The target was a YcaO domain-containing protein from Fusobacterium, of which this sequence may be a single domain: MEEQSILNYCIKNFLKNYNTQPRFKASVDSKYIEVELFFSQGDLNPISVGFCSNYNSLNEGYCTAAINAFKNLDSSLLP

The starting binder was a nanobody, numbered here sequentially along its chain: QVQLQESGGGLVQPGGSLRLSCAASGTISGLDHAGWYRQAPGKERELVASITPDGEKYYAESVEGRFTISRDNVKNTLYLQMNSLKPEDTAMYYCRDYKTFSWGQGTQVTVSS

Here is the predicted structure of the unmutated complex.
């Protein structure tokens, strides 16, 4: 899936630039998926957020929202 | 740090309207990436509406068509226009800035006959 490949790239680039694995928290509604991005597990505040609306599958929506969270943090993390 | 202050809540009858405001102060400029959330007693805080720097808007299904998020970047203020209010809209409403992820203290909206 194209979205999964883009997400995997962002995660690798984040690890390279920030020396930590990103952590995600998702909230799902019938109209949108919200993904909050954190530097580490246990942080109270995210460092970015991304949204996806009108998704065709839950996995597609999650990947898109997570990609958008990376884009909103630092667009250079995208391919 | 940024400080956020919500206002405009109150008691209204079903079918009524309210306009919520969220004013930002501190070192951050503008609320160009921000959202409104609400929390009813015994429930988790949930997203109501959000707006991106590009002007894209997202709404929860329960409020779509009735609520409108907007902003005034000159005044550093985020708005939520709430029309056709229902008892299930009763909640504490919070704004959240997505640059610092700060929350406001909230403004109460109560919809009852």
């Amino acid at each position: 899936m194209e979205e999964q490949s883009i997400l995997n790239y962002c995660i690798k680039n984040f690890l390279k630039n920030y020396n930590t694995q990103p952590r995600f928290k998702a909230s799902v509604d019938s109209k949108y998926i919200e993904v909050e991005l954190f530097f580490s597990q246990g942080d109270l505040n995210p460092i970015s957020v991304g949204f996806c609306s009108n998704y065709n599958s839950l996995n597609e929506g999650y990947c898109t929202a997570a990609i958008n969270a990376f884009k909103n943090l630092d667009s250079s993390l995208l391919p | 740090q940024v400080q956020l202050q919500e206002s405009g809540g109150g008691l209204v009858q079903p079918g009524g309207s309210l306009r919520l405001s969220c004013a930002a102060s501190g070192t951050i400029s503008g609320l160009d990436h921000a959202g409104w959330y609400r929390q009813a007693p015994g429930k988790e805080r949930e997203l109501v509406a959000s707006i991106t720097p590009d002007g894209e808007k997202y709404y929860a299904e329960s409020v779509e068509g009735r609520f409108t998020i907007s902003r005034d970047n000159v005044k550093n203020t985020l708005y939520l226009q709430m029309n056709s209010l229902k008892p299930e809209d009763t909640a504490m409403y919070y704004c959240r800035d997505y640059k610092t992820f700060s929350w406001g203290q909230g403004t109460q909206v109560t919809v009852s006959s």

All structures and all effects on binding described here were computed, not measured.

The first variant carried Y59W, in the binder's CDR2, and was a better predicted binder than the starting design. Y59 had only grazed target K31 and Y32, and the tryptophan remained just as peripheral while extending that light contact to target D29. A larger ring may have suited this edge of the interface, but such faint contacts did not explain the gain. The variant became the parent, the design on which further mutations were made.

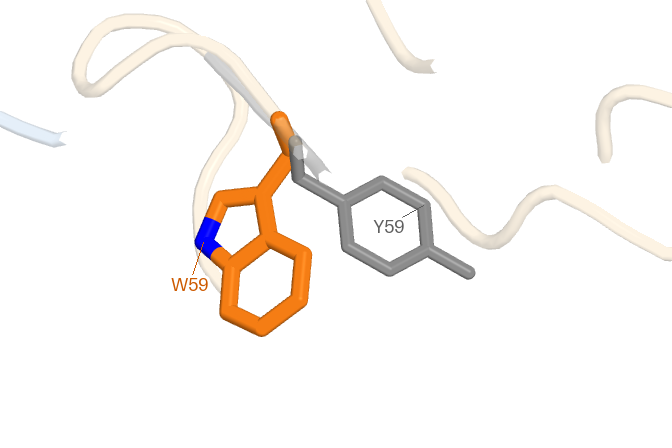
Y59W, with no target residue near enough to draw; in the close-ups the old side chain is gray, the new one orange and target residues blue. In every panel, a dashed line is a polar contact in that particular model; the discussion ignores those that don't recur across predictions.

Next door in CDR2, Y58F gave a better predicted binder and was kept. Both rings rested against target F51, C52 and S53, so the difference lay in the loss of the hydroxyl. A buried hydroxyl gives up its contact with water and needs a hydrogen-bond partner in return. None was evident here, which may be why the plain ring was preferred beside target F51.

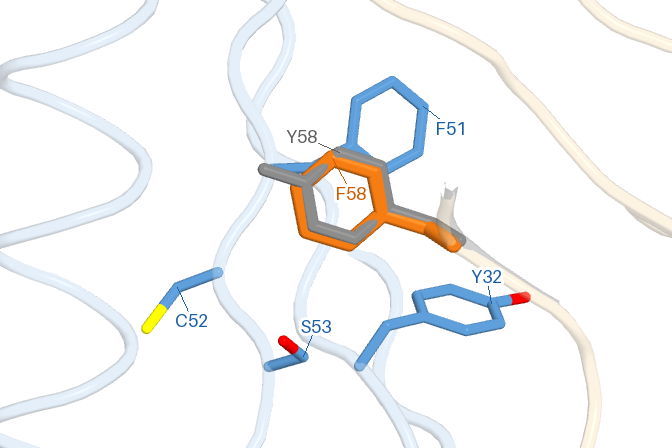
Y58F with target Y32, F51, C52 and S53.

With K57T, also in CDR2, the nanobody became a poorer predicted binder, and the parent retained its lysine. Neither side chain made lasting contact with the target. The mutation removed a positive charge and introduced a branch near the backbone, but the contacts offered no explanation for the result.

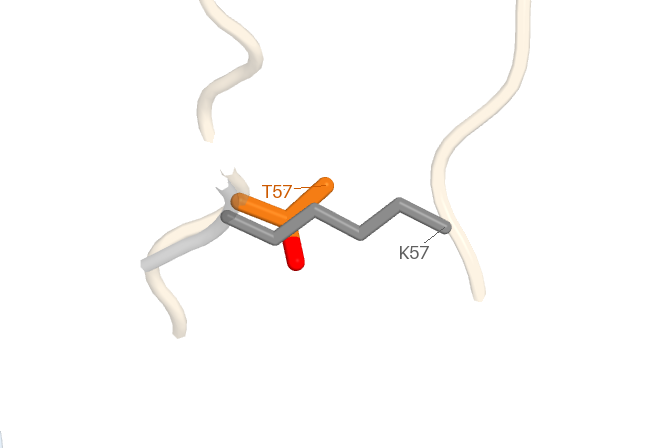
K57T, with no target residue near enough to draw.

A variant combining H33F in CDR1, W59Y in CDR2 and F101M in CDR3 was a poorer predicted binder and was set aside. F33 kept the histidine's contact with target N72 and added V49, while Y59 brushed the same residues as the tryptophan. F101 had lain across target P46, I47, S48 and V49, and the narrower methionine missed I47. That lost contact could have contributed, as could the reversal of the earlier gain at position 59, but the effects could not be separated.

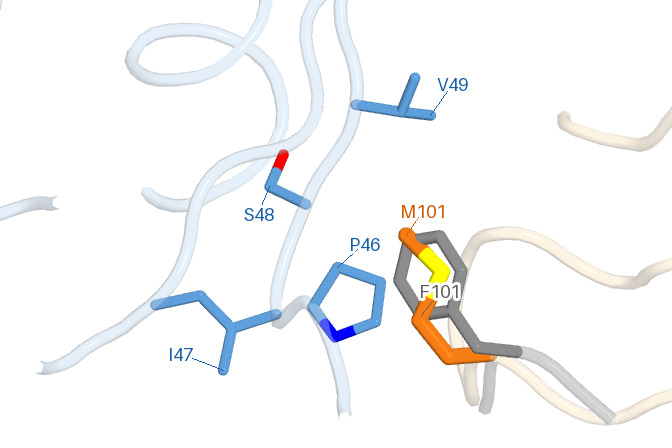
F101M with target P46, I47, S48 and V49.

Three CDR2 mutations together, T52V, P53S and K57T, produced a better predicted binder. T52 had made no sustained contact, whereas valine, similar in shape but with a methyl in place of the hydroxyl, settled against target F51. Binder positions 53 and 57 stayed clear of the target. Elsewhere, binder R96 gained contact with target P46, and binder H33 loosened its contact with target N72.

Added nonpolar surface against target F51 was a plausible source of the gain, although no variant isolated it. K57T had been unfavorable alone in the same parent, so its presence here did not show that it helped. All three mutations passed into the new parent.

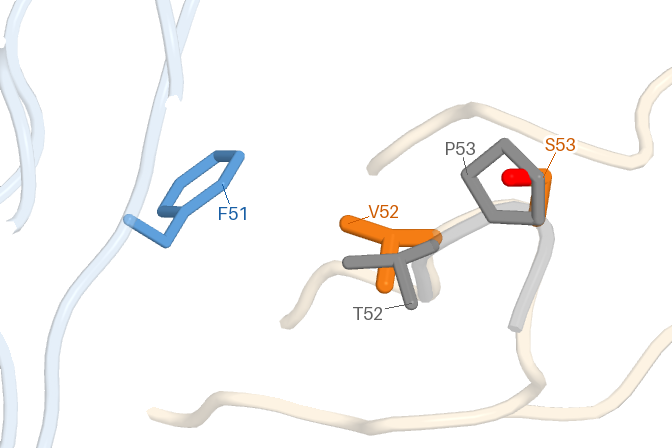
T52V and P53S with target F51.

S50I, in CDR2, made a far poorer predicted binder. The parent's small serine lay against target F51, but the variant could not be placed reliably on the target, so the isoleucine's contacts were unknown. Although isoleucine generally pairs well with an aromatic ring, there may have been no room for it among the binder side chains already surrounding this one. Serine stayed.

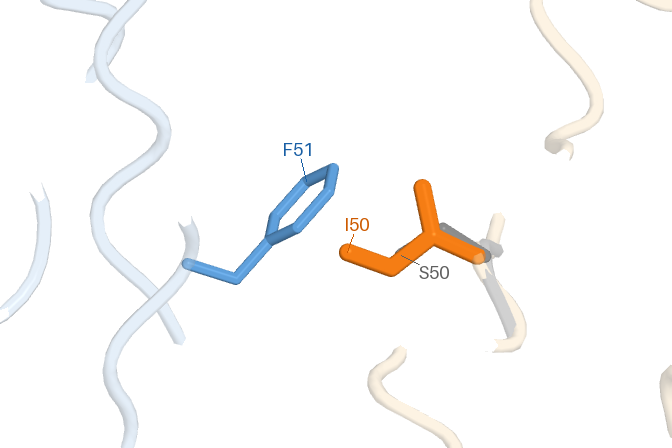
S50I with target F51, the variant overlaid on the parent's pose.

The F58N variant was a much poorer predicted binder than the parent. In this parent, F58 covered target Y32, F51, C52 and S53. Asparagine still met F51 and formed a hydrogen bond to target S53, but it gave up Y32 and C52, and binder V52 also came away from target F51. The new hydrogen bond apparently could not make up for the broad ring, which may have supported neighboring contacts as well as its own. The mutation was dropped.

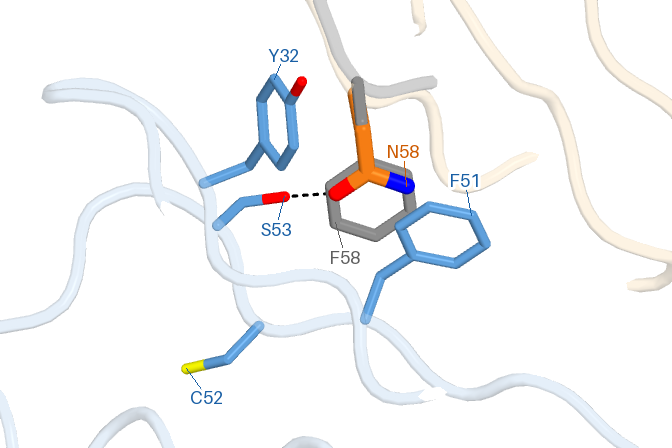
F58N with target Y32, F51, C52 and S53.

Combining S50T in CDR2 with Y98P and F101M in CDR3 yielded a far poorer predicted binder, and the parent was unchanged. No dependable model of the complex emerged. In the parent, S50 touched target F51, Y98 lay against target V49 and F51, and F101 covered target P46 through V49. The variant therefore lost two aromatic rings along one stretch of the target, and proline may also have bent the loop, but no single mutation could be held responsible.

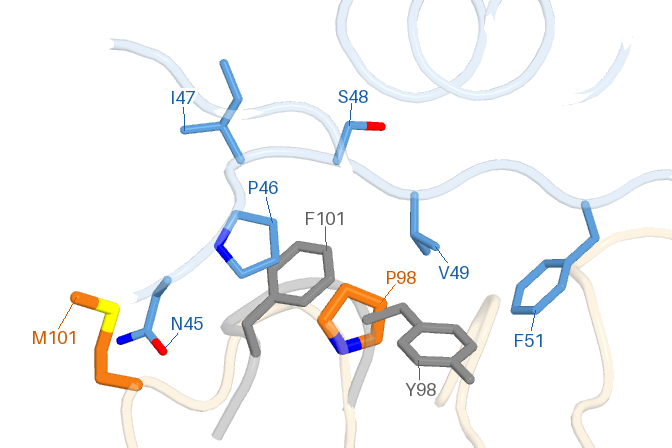
F101M and Y98P with target N45, P46, I47, S48, V49 and F51, the variant overlaid on the parent's pose.

W59V resulted in a much poorer predicted binder and was not kept. Valine made the same glancing contacts with target D29, K31 and Y32 as tryptophan, so these did not account for the decline. The large ring may have helped to shape the binder's own surface next to F58.

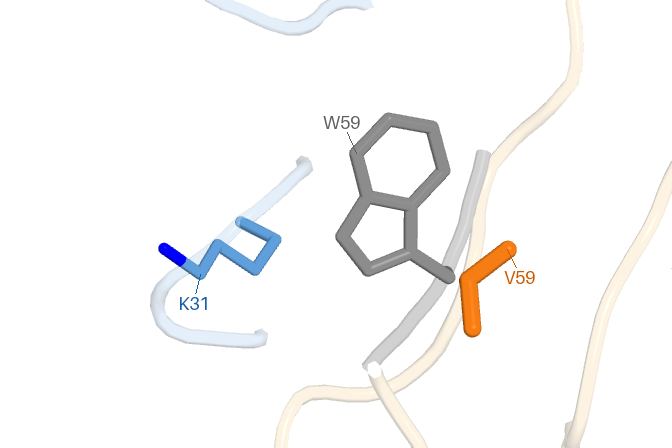
W59V with target K31.

The CDR3 mutation Y98R, too, gave a far poorer predicted binder, leaving tyrosine in place. The tyrosine ring had rested on target V49 and F51, while the position of the variant on the target was uncertain. Arginine is long enough to reach such a patch, but it probably fitted badly because it offered a flexible, charged side chain to two nonpolar partners.

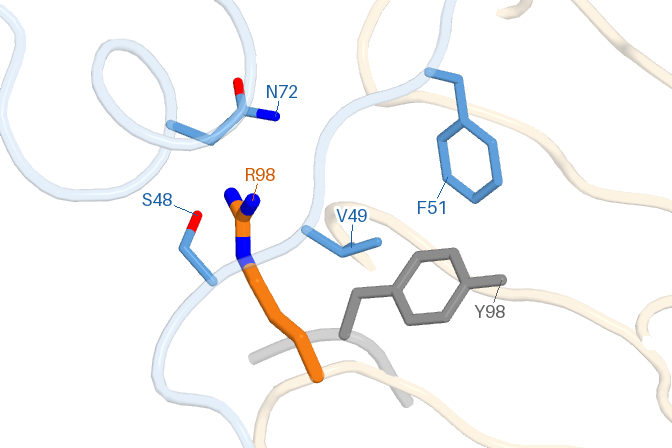
Y98R with target S48, V49, F51 and N72, the variant overlaid on the parent's pose.

When F101D was introduced in CDR3, the result was a much poorer predicted binder, which was discarded. Its binding arrangement could not be established. F101 had spanned target P46, I47, S48 and V49, a largely nonpolar stretch. Aspartate would be expected to cover less of it and to bring in a charge for which those residues offered no counterpart.

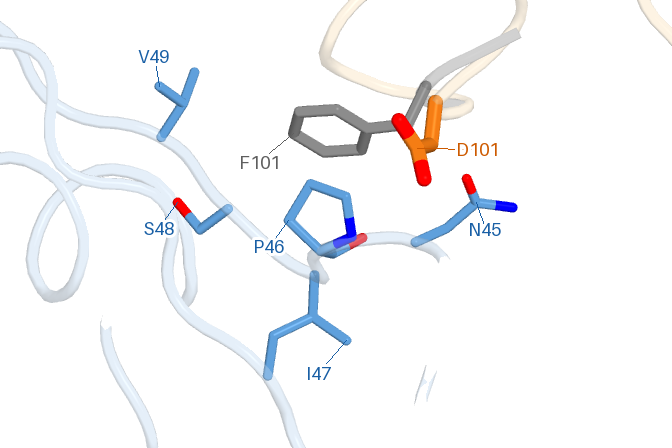
F101D with target N45, P46, I47, S48 and V49, the variant overlaid on the parent's pose.

Restoring the original tyrosine by W59Y alone made a far poorer predicted binder, so tryptophan was retained. The light contacts with target D29, K31 and Y32 persisted, though binder R96 lost its contact with target P46. Together with Y59W and W59V, this suggested a preference for tryptophan in particular, since a smaller aromatic ring did not substitute for it. The effect may have been indirect, acting on how the nanobody sat on the target.

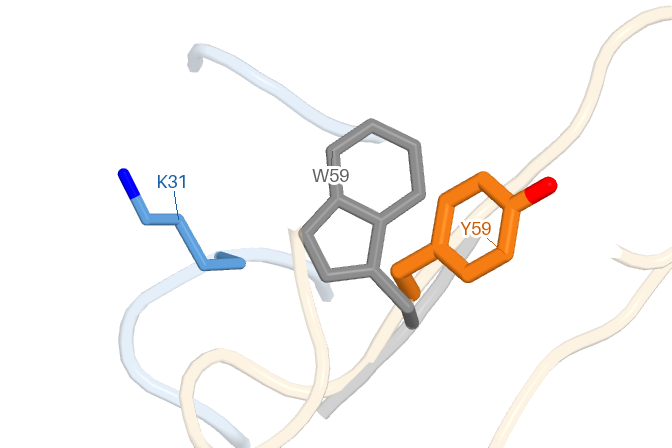
W59Y with target K31.

The variant bearing F58Y, Y98R and F101N was a much poorer predicted binder and went no further. It could not be positioned with confidence. The mutations added polarity at three rings that together had covered target Y32, P46 through V49, and F51 through S53. Earlier single mutations had already favored phenylalanine over tyrosine at 58 and tyrosine over arginine at 98, so the result said little about F101N itself.

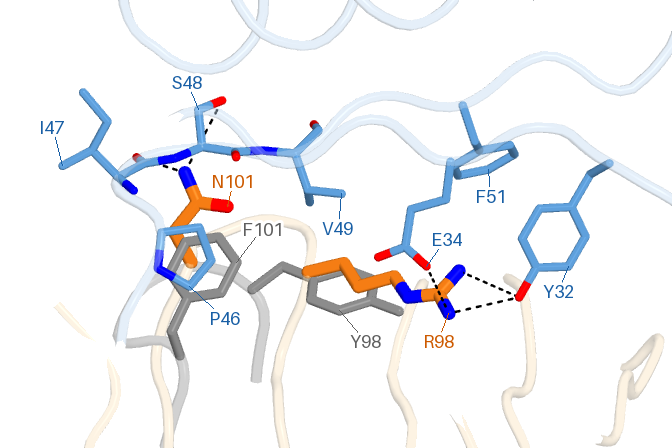
F101N and Y98R with target Y32, E34, P46, I47, S48, V49 and F51.

Enlarging the CDR2 ring through F58W gave a far poorer predicted binder, and phenylalanine remained. The parent's fit against target Y32, F51, C52 and S53 gave way to an uncertain arrangement. Tryptophan may simply have been too large. With tyrosine and asparagine also disfavored, the site appeared to select for both the size and the nonpolar character of phenylalanine.

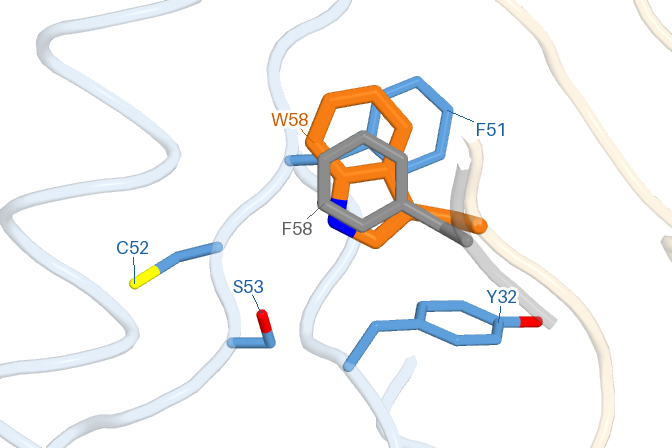
F58W with target Y32, F51, C52 and S53.

A far poorer predicted binder came from V52I, F58L and F101L together, and none of them was adopted. The complex was too uncertain to yield new contacts. In the parent, V52 and F58 both met target F51, and F101 lay along target P46 through V49. All three replacements were hydrophobic, which suggested that shape mattered too: leucine lacks a flat face, and isoleucine needs more room than valine. Their individual effects were unresolved.

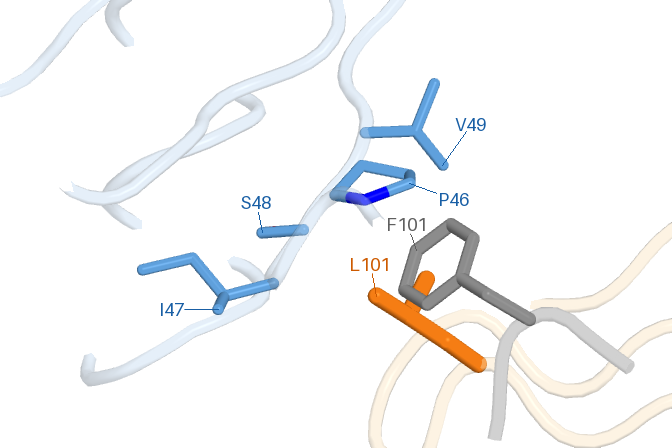
F101L with target P46, I47, S48 and V49.

In CDR1, H33T produced a poorer predicted binder, and histidine was kept. H33 by now only skimmed target V49 and N72, and the shorter threonine made no persistent contact at all. Even that marginal contact may have been useful, although an effect on the binder's own loop was also possible.

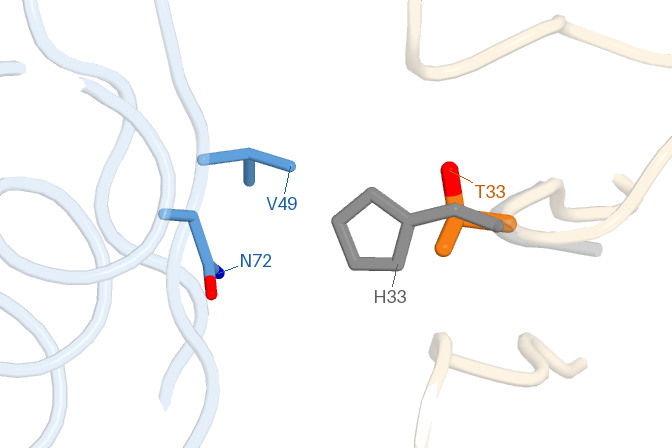
H33T with target V49 and N72.

The best design thus carried T52V, P53S, K57T, Y58F and Y59W. It was a far better predicted binder than the starting nanobody, with an interface modelled at moderate confidence.

Its sequence was: QVQLQESGGGLVQPGGSLRLSCAASGTISGLDHAGWYRQAPGKERELVASIVSDGETFWAESVEGRFTISRDNVKNTLYLQMNSLKPEDTAMYYCRDYKTFSWGQGTQVTVSS

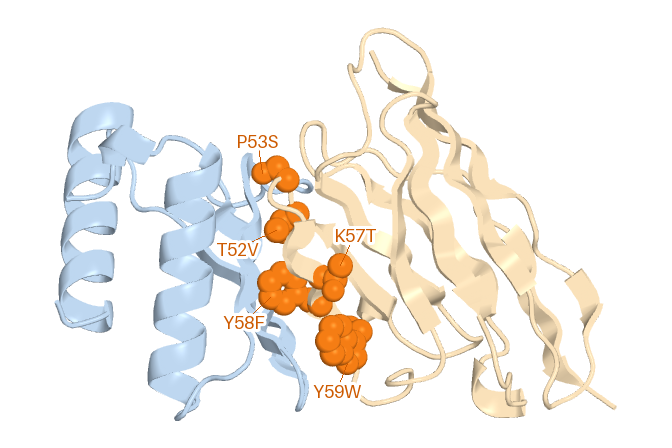
The final complex, with the target in pale blue, the binder in pale orange and side chains that differ from the starting design as orange spheres.

Overall, the predictions favored a closely fitted, mostly nonpolar surface around target F51, supplied by binder L47, S50, V52, F58 and Y98, with F101 extending it along target P46 through V49. Polar contacts completed the interface. Binder Y37 hydrogen-bonded to target E34, and binder E61 to target D29, through the backbone, and S30. Binder E64 and R96 formed salt bridges with target K31 and E36, respectively. These polar residues and L47 were never varied, so their importance was inferred from contacts alone.

The preferred side chains were a small one at binder position 50, phenylalanine at 58, tryptophan at 59, and aromatic rings at 98 and 101. Histidine fared better than threonine at 33, and valine at 52 had support only as part of a combination. The predictions argued against extra bulk at 50 or 58, a small polar residue at 58, smaller side chains at 59, and charges in place of the two CDR3 rings facing the target's nonpolar stretch.